Designing a small helical binder for a DUF6933 domain

A tryptophan sits on a helix of the target, a bacterial DUF6933 domain-containing protein, amid a mix of charged and hydrophobic side chains. A 75-residue minibinder is modelled against this site. Nothing here is measured: every structure and outcome comes from computational prediction.

The target sequence is: MIIHCTQKLAAKLPDVSAAPLAENSPLGSWHAHLYTYDRRQCVMFCHDASRYCLFLAGLVKADFAELGRLHRELFLATLIALNVPPTLLGRLTLALGPVQFDRNTNRSVLGSLRTADIDLSWLIQDLHVLDCNPVAVALELNERLTSVKGKYFFPAKEMLGRIHDLGGKDR

The starting binder is: DRNELRKLYLEGRKRVKKIYEKIDKLDDSEKEAAIKELEKMVEKIKDLSSSDSDKEFKAAAKRNLKMMLDILKEN

Predicted structure:
């Protein structure tokens, strides 16, 4: 599973491909960007196809070395909160494979990250970034109405539909 | 000011979500009522602070409302 990193984020990561990687996972790729909130290093992820977002706050050097694991753990935790069955989560994890990073960004998804950043700032305005529950923040972010190429959707519903379609194919 | 704009942003998000969940079940009268409601919310946001520093935040607060208006008027 490929995460396309901006230059600022890639500079923090120990192992980023210089060449574009081929995406073979069934959900497709993600984008990620480095942010500073309340003087803390933070990362937002955006799924290319569904615009599903995840937000991690208060990252130190050791966390950047494990960013793929942290992304997977938060993603799965949000799906549990959305009532995805455990058997489907197990199948999904195997199908997604290991996280890899490159620098091959797409301007449309980067635009969605910028828009999601504005939504995030409204959602956490009254909290220090380290006091935010990352699962709760993701659930709120993904209830935003989104437009891509004239199509309107909610990222949570779009992601869940894609996950259930993968489960249905195995029947 | 920003607090009021944030309140309208959050209210707008909740209302847009509720309308979208029912979108295929709305009759013409219900669609017209939803359009009028969302247009009124857009006008409330426009009537708030006119400072240049608030322009981006006002645009974000209106974005979800305007997208839902496009959907309702397309159908």

The binder's first and third helices face that tryptophan, W122, and reach across to the target's L145, Y152 and F154. Substitutions are always in the binder, and each variant is made from and compared with the incumbent, the best design so far.

The binder's R13, on helix 1, forms a salt bridge and a backbone hydrogen bond with the target's E140, while A60, on helix 3, rests on the target's I118. Gain, loss or no change from R13M/A60V? No real change is predicted, so the starting design stays. M13 trades E140 for contact with the target's R144, V60 still meets I118, and new polar contacts to the target's R114 and L145 may offset the lost bridge.

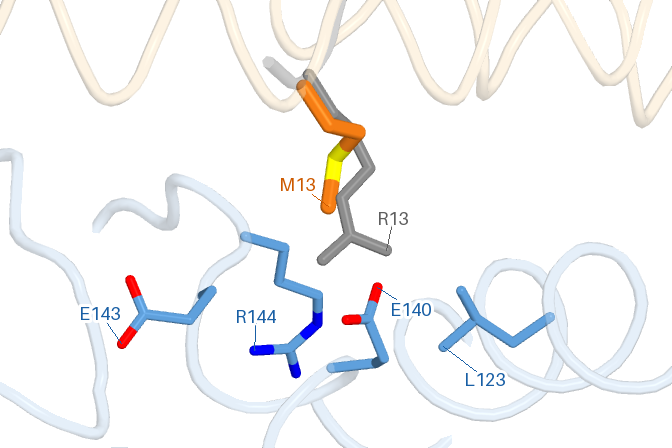
R13M is shown near the target's E140 and R144, with the old side chain in gray, the new one in orange and target residues in blue. These views use one predicted model apiece and draw its polar contacts as dashes; the discussion ignores those that don't recur across predictions.

R6, on binder helix 1, lies against the target's W122 and Q125, hydrogen-bonds to the W122 backbone and pairs with D126. Any binding penalty from R6D? None is predicted, and no bonus either, so it is not kept. Aspartate still touches and hydrogen-bonds to W122, which suggests the D126 salt bridge is dispensable.

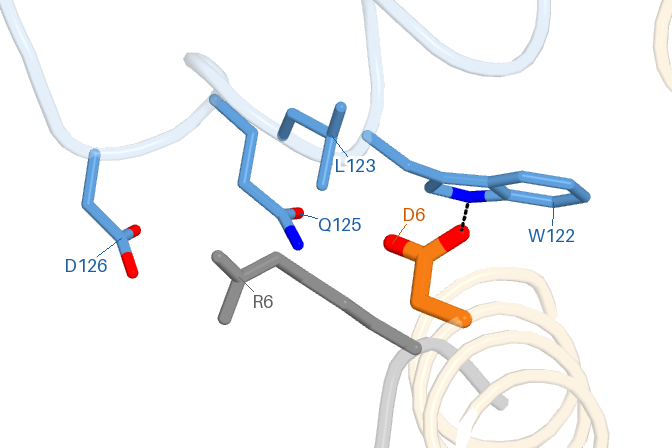
R6D is shown with the target's W122, Q125 and D126.

Besides R6 at W122, the binder has M67 on helix 3, lying against the target's L145, S147 and Y152. Would R6F/M67Y be expected to raise or lower binding? Lower it, and sharply. The model cannot place this variant with confidence. One or both rings may be too bulky, but the blame cannot be divided.

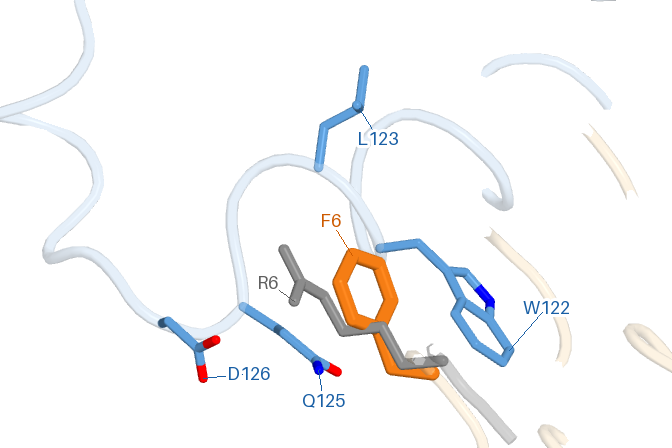
R6F is shown with the target's W122, Q125 and D126.

The incumbent still has R13 paired with the target's E140. Gain, loss or no change from R13H? A predicted loss. Histidine touches the target's R144 but drops the bonds to E140. Methionine did likewise, so histidine's shorter, stiffer shape may matter, or A60V may have helped the earlier variant.

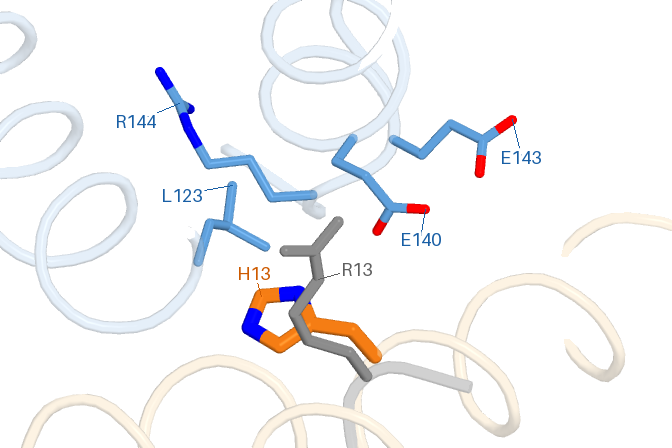
R13H is shown with the target's E140, E143 and R144.

Any binding penalty from R13S, which puts serine in place of that same partner of E140? Yes, a predicted penalty, and the binder's placement becomes uncertain. Serine is probably too short to reach across to the target.

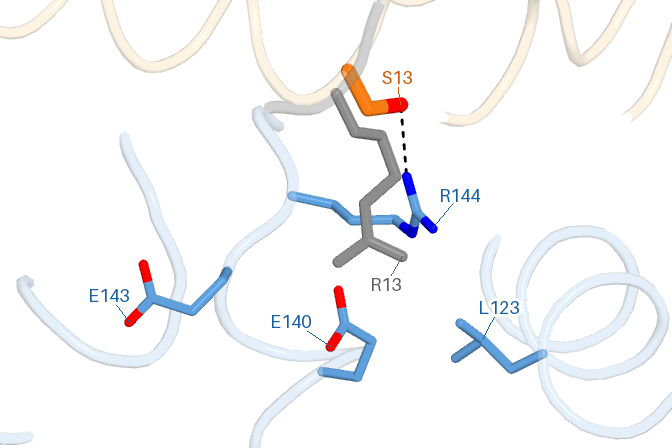
R13S is shown with the target's E140, E143 and R144.

On binder helix 1, Y9 lies against the target's W122 and D119 and hydrogen-bonds to the latter, while K17 contacts F154 and pairs with E143. Should Y9F/K17V raise or lower binding? Neither, most likely, and the incumbent stands. F9 keeps the ring contacts and V17 keeps only F154. The binder's R13 picks up D119 and R144, and its N64 bonds to the L145 backbone, perhaps making up for the lost polar contacts.

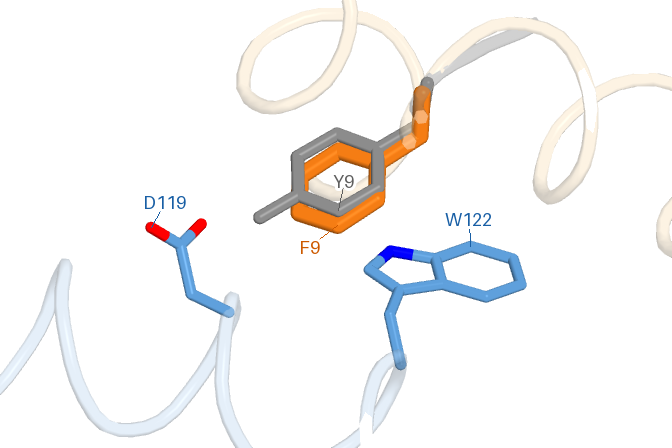
Y9F is shown with the target's D119 and W122.

Y9 still bonds to the target's D119, and N64, on binder helix 3, only grazes the target's L145. Gain, loss or no change from Y9F/N64E? A predicted gain, and this variant becomes the incumbent. E64 lies along R144 and L145 and hydrogen-bonds to the L145 backbone, while R13 again adds D119 and R144. A longer, acidic side chain plausibly suits the neighborhood of R144, though neither substitution is tested alone.

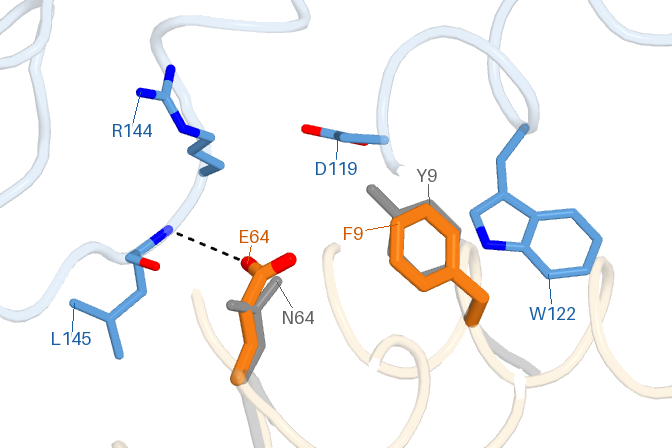
Y9F/N64E is shown with the target's D119, W122, R144 and L145.

Y20, on binder helix 1, rests on the target's F154, and R63, on helix 3, just brushes the target's T115. Any binding penalty from Y20W/R63N? Yes, the model predicts one. W20 keeps F154, but N63 makes no lasting contact and E64 slips off R144. That slip may be the cost, although either substitution could cause it.

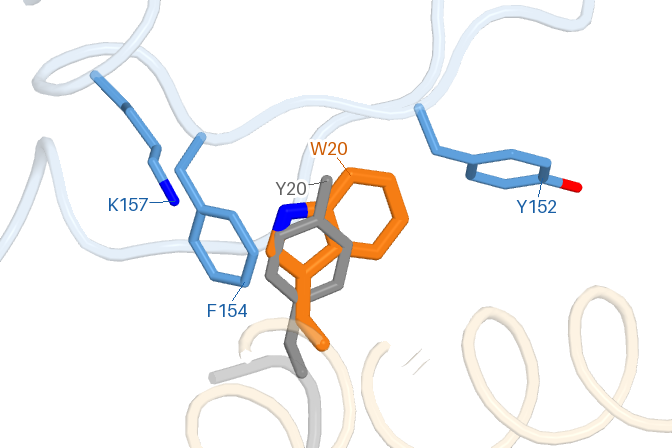
Y20W is shown with the target's Y152, F154 and K157.

L5, on binder helix 1, touches the target's W122. E56, on helix 3, lies against the target's I118 and now pairs with R114. Would L5I/E56L be expected to raise or lower binding? Lower it, most likely. I5 still meets W122, whereas L56 loses the salt bridge and hardly reaches I118, making position 56 the likelier cause.

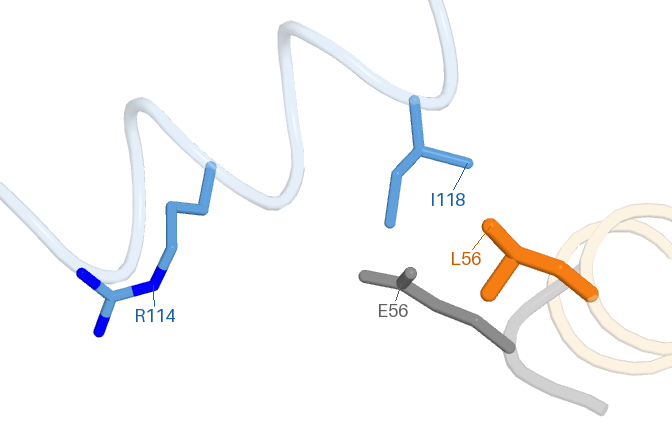
E56L is shown with the target's R114 and I118.

In the incumbent, R13 pairs with the target's D119 and E140 and lies against R144, while R63 skims T115. Gain, loss or no change from R13A/R63L? A large predicted loss. A13 scarcely reaches R144 and L63 holds nothing steadily, and new R144 contacts from the binder's F9 and E64 do not rescue the design. The result fits a need for length at position 13, though R63L may contribute.

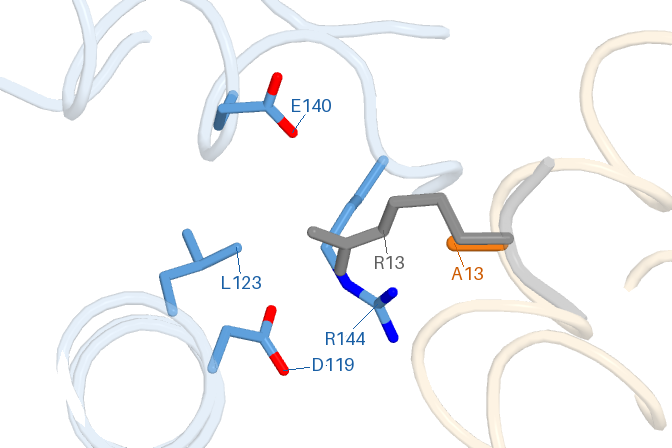
R13A is shown with the target's D119, E140 and R144.

N3, near the start of binder helix 1, hydrogen-bonds to the target's Q125. Any binding penalty from N3A? Neither penalty nor bonus is predicted, so N3 stays. Alanine makes only glancing contact with Q125, suggesting that this peripheral bond adds little.

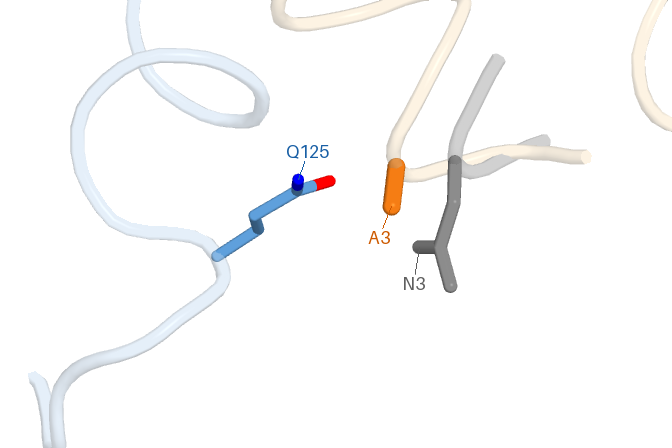
N3A is shown with the target's Q125.

The binder's M67 now spreads over the target's L145, T146, S147 and Y152. Should M67N raise or lower binding? Raise it, most likely, and it joins Y9F/N64E in the incumbent. N67 hydrogen-bonds to the L145 backbone while still touching L145 and Y152. The binder's A60 and A61 settle onto W122, although R13 loses its salt bridge to E140. A compact amide may both satisfy the loop's backbone and let helix 3 sit closer.

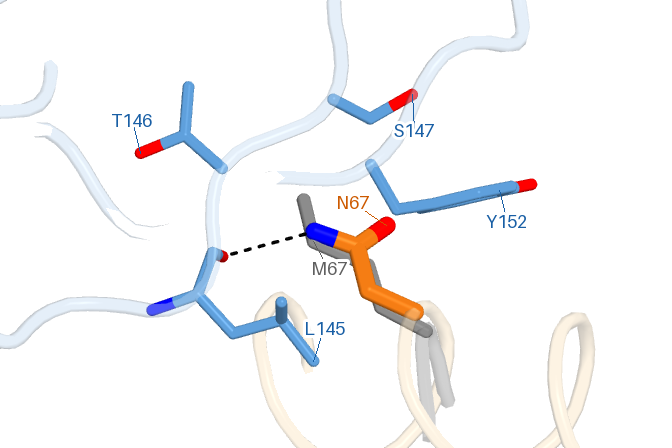
M67N is shown with the target's L145, T146, S147 and Y152.

The binder's Y20 still rests on the target's F154, and its E56 meets R114 and I118. Gain, loss or no change from Y20L/E56M? A steep predicted loss. L20 and M56 keep F154 and I118, but the R114 salt bridge goes, and the binder's R13 trades R144 for a bridge to E140. Both variants that remove E56's charge suffer, which points to that charge, though losing the ring at position 20 could also matter.

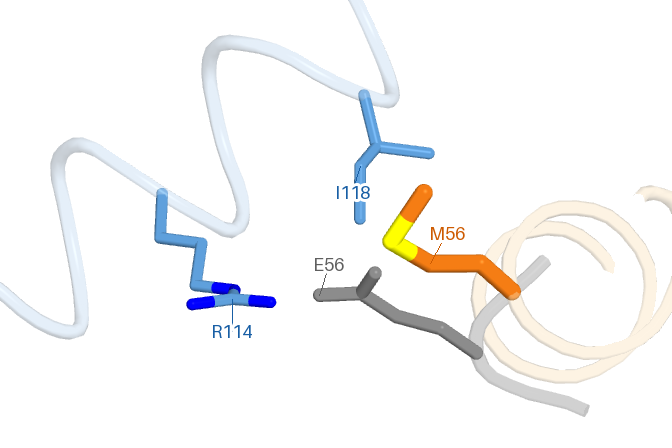
E56M is shown with the target's R114 and I118.

Near Y20 and its partner F154, the binder's I71, on helix 3, contacts the target's L145 and Y152. Any binding penalty from Y20W/I71V? None is expected, nor any bonus, and the incumbent stays. W20 spreads across L145, Y152 and F154, while V71 keeps only Y152. The larger ring may cover what the smaller valine gives up.

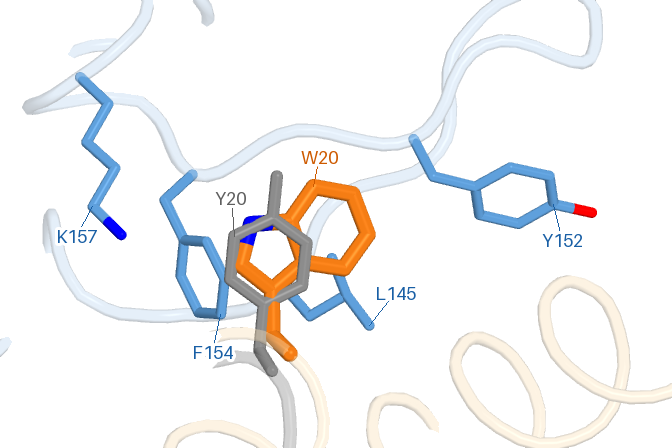
Y20W is shown with the target's L145, Y152, F154 and K157.

D70, on binder helix 3, touches and hydrogen-bonds to the target's Y152. Would D70I be expected to raise or lower binding? Lower it, by a wide margin. Isoleucine still touches Y152 but cannot hydrogen-bond through its side chain. Farther away, the binder's A60 and A61 leave W122, and its R63 loses a salt bridge to D119. The bond to Y152 probably helps seat the whole helix.

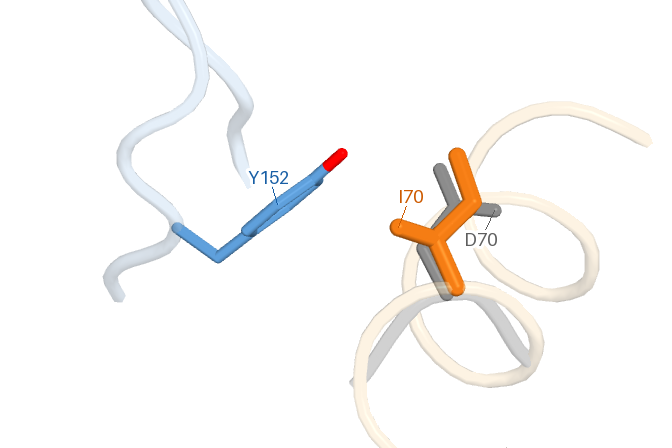
D70I is shown with the target's Y152.

E4, on binder helix 1, has no lasting contact with the target. Gain, loss or no change from E4R? A predicted loss. R4 makes no lasting contact either, yet the binder's A60 and A61 come off W122. Local contacts do not explain this, so the charge reversal may act indirectly.

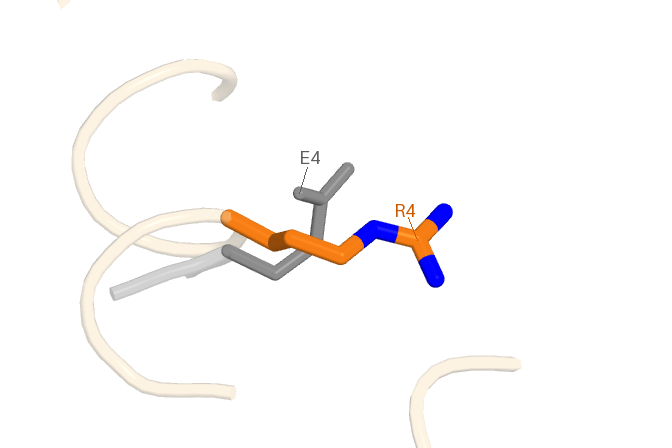
E4R is shown with no target residue near enough to draw.

The best design overall carries Y9F/N64E/M67N. It is predicted to bind far better than the starting design, with a confidently modelled interface.

Its sequence is: DRNELRKLFLEGRKRVKKIYEKIDKLDDSEKEAAIKELEKMVEKIKDLSSSDSDKEFKAAAKRELKNMLDILKEN

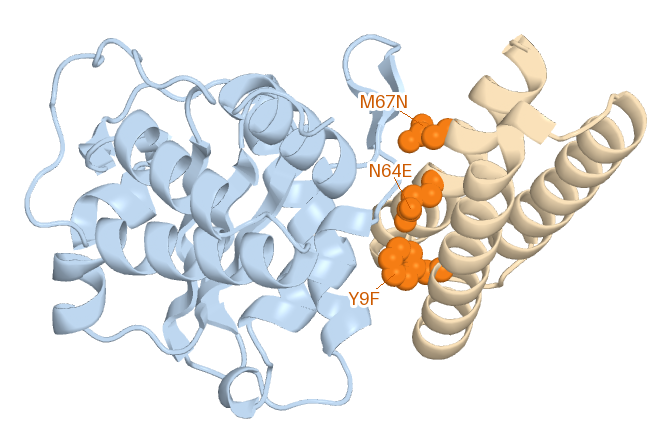
The whole final complex is shown with the target in pale blue, the binder in pale orange and the side chains that differ from the start as orange spheres.

The predictions favor a binder that surrounds the target's W122 and I118 with nonpolar side chains: rings at binder positions 9 and 57, and small residues at 60 and 61. They also favor well-placed polar groups along helix 3, with glutamate at 56 for the target's R114, glutamate at 64 and asparagine at 67 for the L145 backbone, and aspartate at 70 for Y152. The evidence is most direct for 67 and 70, and E64 carries a possible cost in lying near the target's like-charged D119.

On helix 1, the model prefers a long, flexible side chain at 13 beside the target's E140 and R144, and seems to want an aromatic ring at 20 against F154. The bonds from N3 to Q125 and from R6 to D126 appear optional. The predictions argue against shortening residue 13, replacing the acids at 56 or 70 with hydrophobic residues, placing rings at 6 and 67 together, and putting arginine at 4, even though that position makes no steady contact with the target.